# Substitutions in an antibody against thioredoxin domain-containing protein 16-like

Our target is thioredoxin domain-containing protein 16-like from Carlito syrichta, possibly a single domain of it.

Target sequence: TQDDEVAETVYRDRKRQLPLELTVELTEETFNATVMASDSIVLFYAGWQAVSMAFLQSYIDVAIKLKGTPSMLLTRVNCADWSDVCTQQNVIAFPVVKMYKEGENPVSYAGMLGSEDLLKFIQLNRISYPVNIASTQEAEEYLNGELYQDLISYSSVSVLGLFSPTMTTAKEDFNEAGNYLKGYVITGIYSKEDVLIL

Starting antibody Fv: VH: EVQLVESGGGLVQPGGSLRLSCAASGYTIEKHAMNWVRQAPGKGLEWMGWINLLRGSLIYADSVKGRFTFSLDTSKSTAYLQMNSLRAEDTAVYYCARLPNSEDSDYWGQGTLVTVSS VL: DIQMTQSPSSLSASVGDRVTITCKASQNIDNLLAWYQQKPGKAPKALIYSASYLQSGVPYRFSGSGSGTDFTLTISSLQPEDFATYYCQQYYSVPWTFGQGTKVEIK

Every structure and binding effect here is computed rather than measured, and could be mistaken.

## HC L54→I, R55→N, N101→S and E103→D

HC and LC mark the antibody's heavy and light chains, each numbered sequentially; unmarked residues are the target's. Going in, HC L54 rests on G103 and E104, HC R55 hydrogen-bonds to the K101 and E104 backbone, HC N101 to D39 and E102, and HC E103 forms a salt bridge with R126.

It seems that this variant binds far more weakly than the starting design. No reliable pose emerges, perhaps because the shortened polar side chains cannot reach their partners.

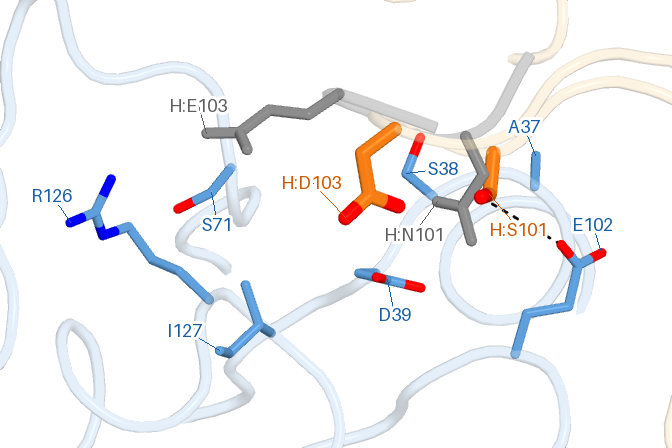
HC N101→S and E103→D near target D39, E102 and R126, with old side chains gray, new ones orange and target residues blue. Dashes in these pictures mark polar contacts in a single prediction; the text follows the consensus of the predictions, so the two can differ.

## HC N52→K and D104→H, LC S93→T and W96→M

HC N52 leans on M36, HC D104 sits near the like-charged D39, LC S93 grazes T30, and LC W96 covers A33 and A37.

Swapped into the best design so far, these substitutions severely impair predicted binding. The model cannot place the antibody with confidence. Losing a broad ring over two helix alanines may outweigh any relief from charge repulsion.

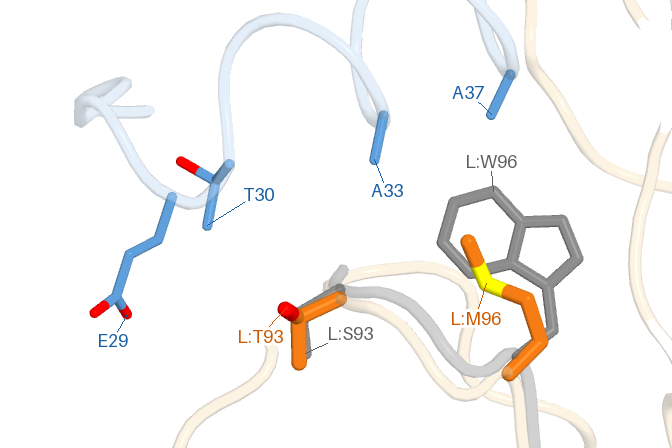
LC S93→T and W96→M, overlaid on the earlier pose, near target T30, A33 and A37.

## HC W50→Y, LC Y92→D, S93→G and V94→N

HC W50 lies against A33 and M36, while the three LC residues only skim T30, A33 and T34.

Given these substitutions, we expect binding to fall far short of the best design so far. The pose is uncertain; a smaller ring and a more polar, flexible loop plausibly suit this helix poorly.

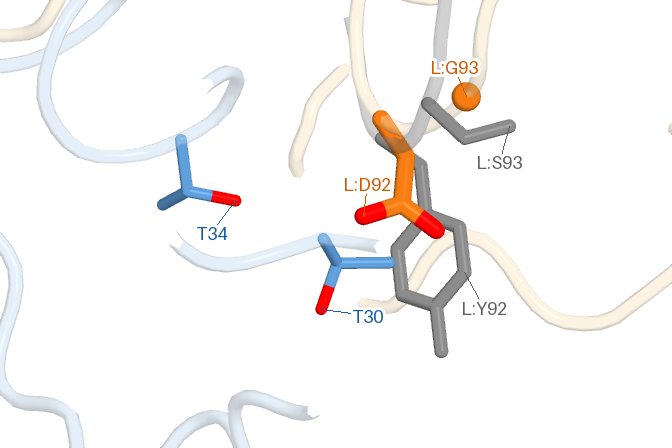
LC Y92→D and S93→G, overlaid on the earlier pose, beside target T30 and T34.

## HC H32→F, R55→K and S57→I

HC H32 touches E102. HC S57 and HC R55 both meet M36, and the arginine also has its two backbone partners.

The predicted outcome, against the best design so far, is a wash, so we keep nothing. The phenylalanine reaches E102 and G103, the isoleucine stays on M36, and the lysine merely brushes E104. Added packing may offset the lost hydrogen bonds.

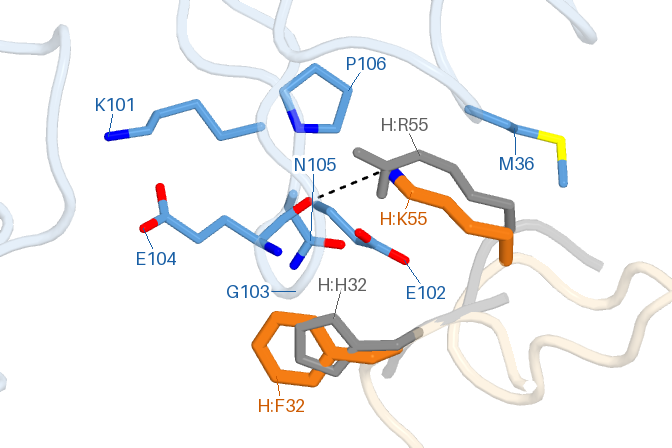
HC R55→K and H32→F beside target M36 and K101 through P106.

## HC L99→F, LC D30→L, S93→A and V94→I

HC L99 has no lasting target contact. LC D30 sits on V24, LC S93 grazes T30, and LC V94 grazes A33.

This variant seems, in the model, to bind far more strongly than the best design so far, and we carry all four forward. LC I94 now packs against A33 and makes a backbone-to-backbone hydrogen bond with E29. LC L30 stays on V24, presumably a better partner for leucine than for a charged aspartate. LC A93 touches only lightly, and HC F99 still lacks steady contact. Nearby, HC H32 gains a bond to E102, while HC K31 and HC A33 lose their backbone bonds. Better hydrophobic matching is a likely explanation, though no substitution can claim it alone.

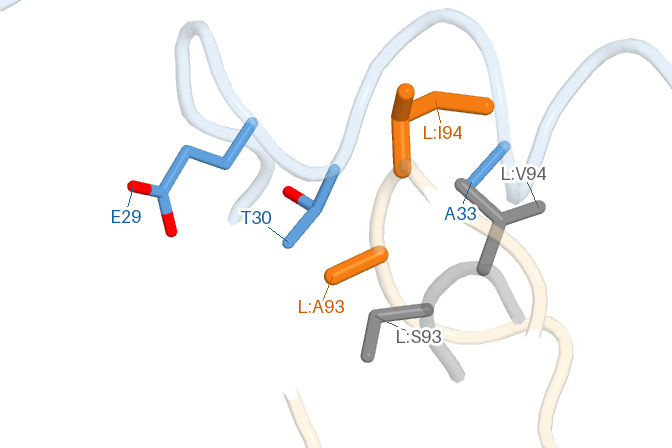
LC V94→I and S93→A beside target E29, T30 and A33.

## HC N52→S, S57→T and S102→I, LC I94→E

HC N52 and, faintly, HC S57 touch M36. HC S102 shares a backbone bond with A37, and LC I94 holds E29 and A33.

Put into the best design so far, this set sharply weakens predicted binding, leaving no dependable pose. One suspect is the glutamate, which brings negative charge toward E29.

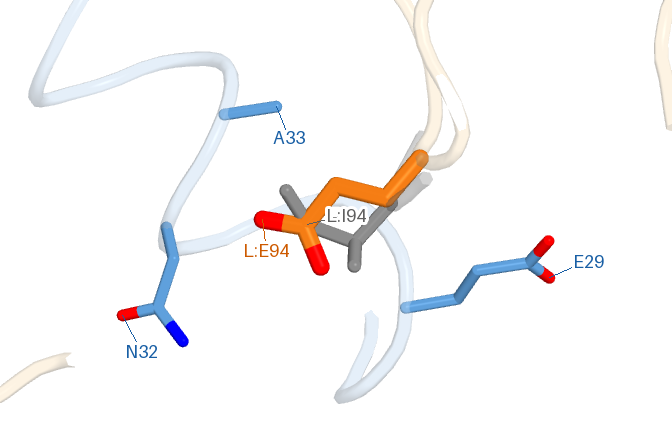
LC I94→E beside target E29, N32 and A33.

## HC N101→L and S102→Y, LC Y92→I

HC N101 and HC S102 both hydrogen-bond to the A37 backbone, and LC Y92 rests on T30.

With these changes, the variant is expected to trail the best design so far badly. No convincing complex forms. The larger HC side chains may crowd the helix end, or the LC ring may be missed.

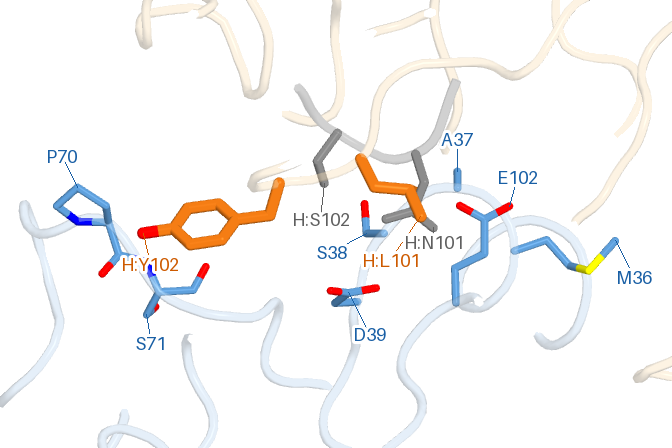
HC N101→L and S102→Y near target A37, S38 and E102.

## HC S102→M and E103→H, LC Y91→W

HC S102 has its A37 backbone bond, HC E103 by now has no regular partner, and LC Y91 touches A37.

Compared with the best design so far, the computed outcome is a gain, and all three stay. LC W91 spreads across T34, A37 and S38, while LC Y49 and LC Y92 pick up hydrogen bonds to A37 and T34. Neither new HC residue makes steady contact, and HC N101 lets go of A37 and S38. The wider ring is a plausible contributor, but it is not tested alone.

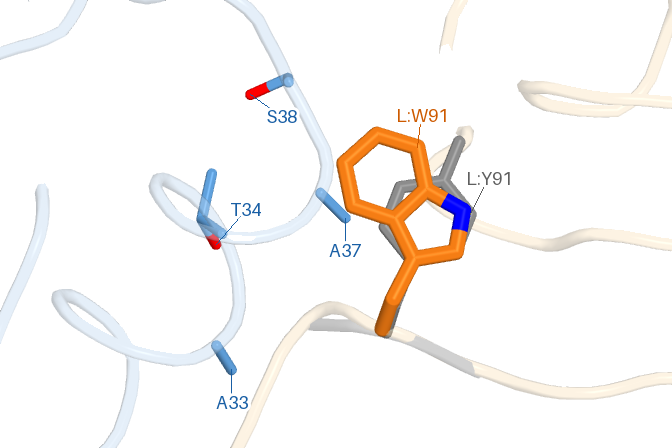
LC Y91→W beside target T34, A37 and S38.

## HC R55→K and S57→D, LC A93→L

HC R55 now lies against Y100 and P106 and bonds to the K101 backbone. HC S57 skims N32 and M36; LC A93 skims E29, T30 and A33.

It appears that this variant binds much less strongly than the best design so far, and its pose is unresolved. The same lysine was tolerated earlier in different company, so the aspartate near M36 or the bulkier leucine could equally be responsible.

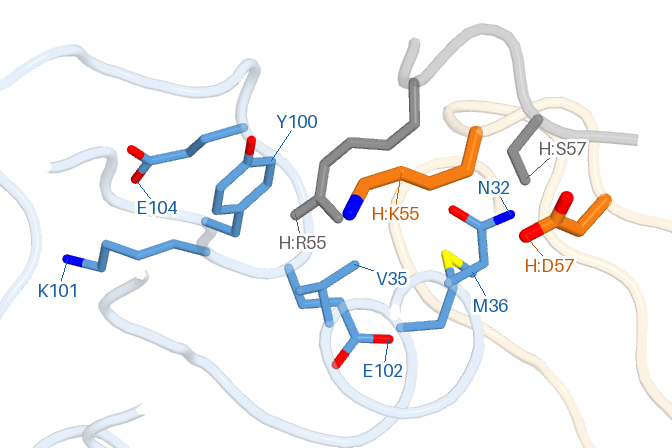
HC R55→K and S57→D near target M36, Y100 and K101.

## HC R98→N, LC L32→N and A93→E

HC R98 just reaches E102, LC L32 presses on T34, and LC A93 lies close to E29.

Introduced into the best design so far, these substitutions greatly reduce predicted binding. We get no trustworthy pose. Removing a positive charge near one target glutamate and adding a negative one near another may both hurt.

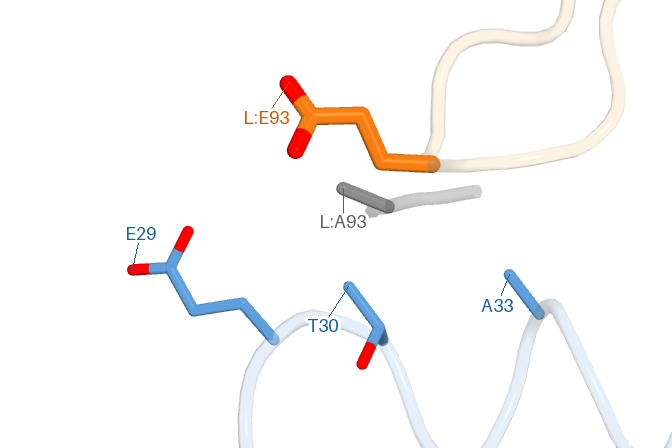
LC A93→E near target E29, T30 and A33.

## HC H32→Y, LC L30→D and I94→T

HC H32 hydrogen-bonds to E102, LC L30 covers V24, and LC I94 engages E29 and A33.

Given this trio, we expect binding far below the best design so far. The tyrosine touches E102 and G103 without the hydrogen bond, the aspartate remains on V24, and the threonine loses E29 and hardly meets A33. This fits the idea that both LC positions prefer hydrophobic side chains.

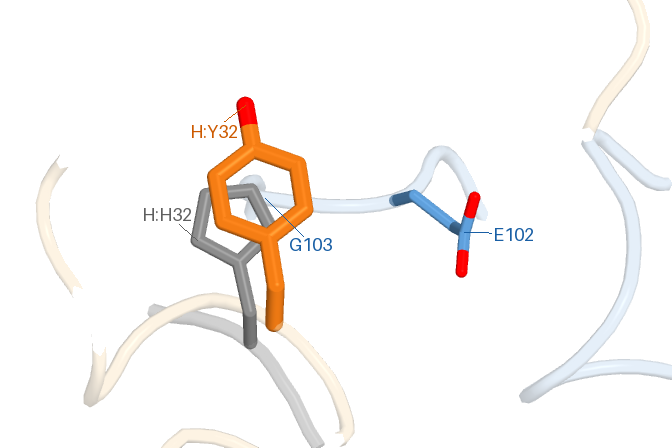
HC H32→Y beside target E102 and G103.

## HC W50→Y, N52→S and L54→Y, LC L32→Y

HC W50 and HC N52 share M36, HC L54 spans G103 through N105, and LC L32 sits on T34.

The predicted result, relative to the best design so far, is a large loss, with no settled pose. Shrinking two side chains around M36 may loosen the fit, while tyrosines in place of leucines may crowd it.

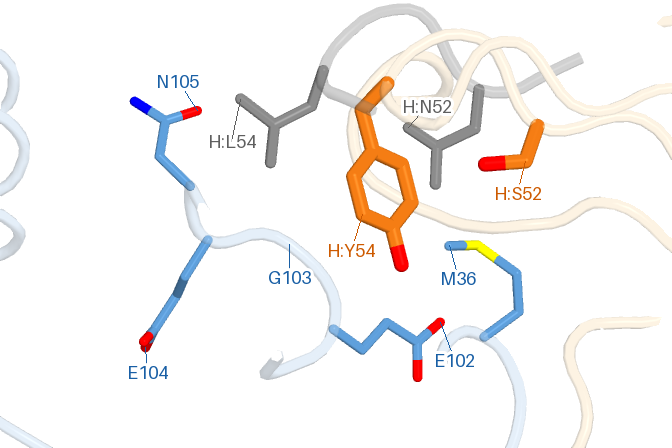
HC L54→Y and N52→S near target M36 and G103 through N105.

## HC L54→I and S57→F, LC Y49→R and Y53→N

HC L54 spans its three loop residues, and HC S57 brushes N32 and M36. Framework residue LC Y49 bonds to the A37 backbone, and LC Y53 grazes P70.

This variant seems to bind far more weakly than the best design so far. The phenylalanine packs against N32 and M36, and the arginine keeps the A37 bond. But the isoleucine retains only G103, the asparagine loses contact, and HC R55 releases K101. With other bonds appearing elsewhere, the contacts only partly explain so large a drop.

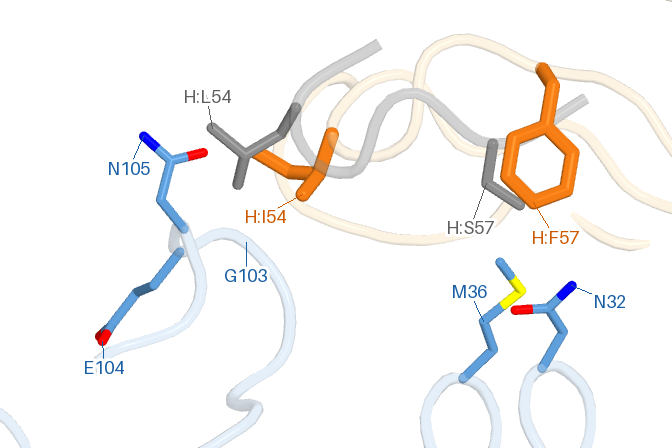
HC L54→I and S57→F near target N32, M36 and G103 through N105.

## HC L54→M and R55→K, LC Y92→V

HC L54 and HC R55 together hold the stretch from Y100 to P106. LC Y92 lies on T30, its backbone bonded to T34.

Placed in the best design so far, these changes heavily impair predicted binding. No clear pose remains, possibly because two separate patches are disturbed at once.

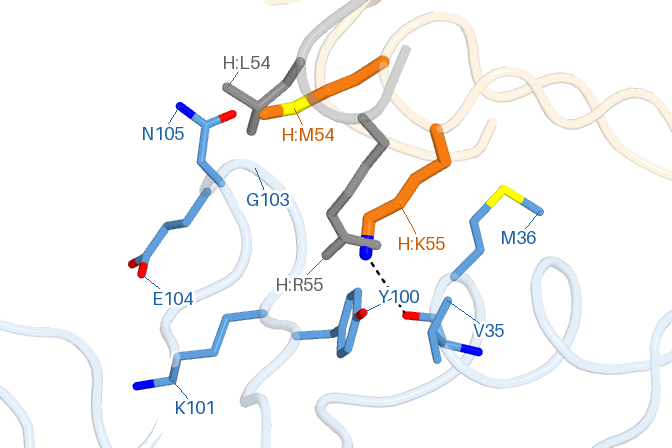
HC R55→K and L54→M near target Y100, K101 and G103 through N105.

## HC S57→G, LC Y49→L and Y92→I

HC S57 touches the helix lightly, LC Y49 bonds to A37, and LC Y92 meets T30 and T34.

So altered, the variant is expected to fall well short of the best design so far. Its placement is uncertain. Leucine cannot offer a side-chain hydrogen bond, and isoleucine may cover T30 less well than a ring does.

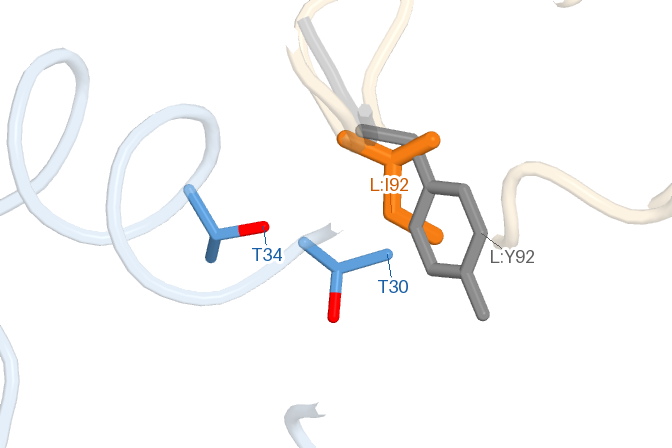
LC Y92→I, overlaid on the earlier pose, beside target T30 and T34.

## HC K31→Q, LC L32→V and Y92→H

HC K31 only grazes G103, while LC L32 and LC Y92 both engage T34.

Against the best design so far, the computed outcome is a steep loss. The pose shifts: the glutamine gains a backbone bond with G103, but the valine and histidine both lose T34, and LC L30 leaves V24. The new HC contacts apparently cannot make up for a loosened light chain.

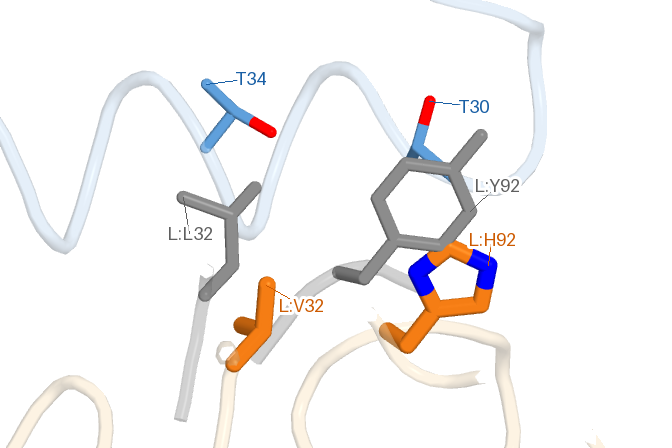
LC Y92→H and L32→V beside target T30 and T34.

## What this target wants

Our best design overall carries HC L99→F, S102→M and E103→H with LC D30→L, Y91→W, S93→A and V94→I. It has a confidently modelled interface and is predicted to bind far better than the start.

Its sequence: VH: EVQLVESGGGLVQPGGSLRLSCAASGYTIEKHAMNWVRQAPGKGLEWMGWINLLRGSLIYADSVKGRFTFSLDTSKSTAYLQMNSLRAEDTAVYYCARFPNMHDSDYWGQGTLVTVSS VL: DIQMTQSPSSLSASVGDRVTITCKASQNILNLLAWYQQKPGKAPKALIYSASYLQSGVPYRFSGSGSGTDFTLTISSLQPEDFATYYCQQWYAIPWTFGQGTKVEIK

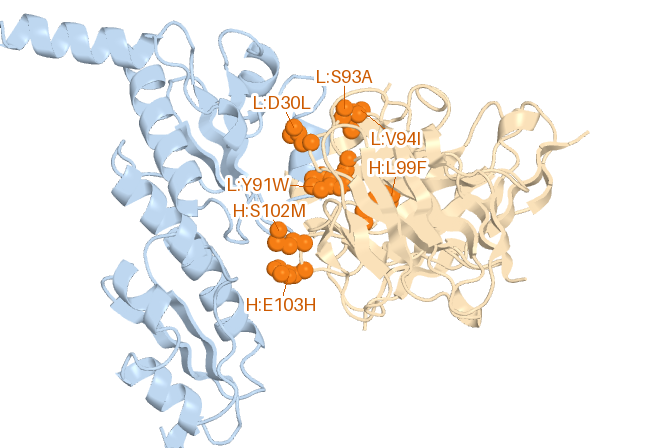
The whole final complex, with the target pale blue, the antibody pale orange and side chains that differ from the start as orange spheres.

The predictions favor covering the target's N32 to A37 helix with aromatic rings: tryptophans at HC 50, LC 91 and LC 96, and tyrosines at LC 49 and LC 92. Around these, they favor hydrophobic side chains, with LC L30 on V24, LC L32 on T34 and LC I94 on A33, plus a small residue at LC 93 and HC N52 against M36. At the target's Y100 to P106 stretch, they favor HC L54 for packing, and HC H32 and HC R55 for hydrogen bonds.

They argue against acidic residues near V24 or E29, smaller side chains over the helix, and giving up T34. Because the substitutions always come in groups, each single preference remains an inference.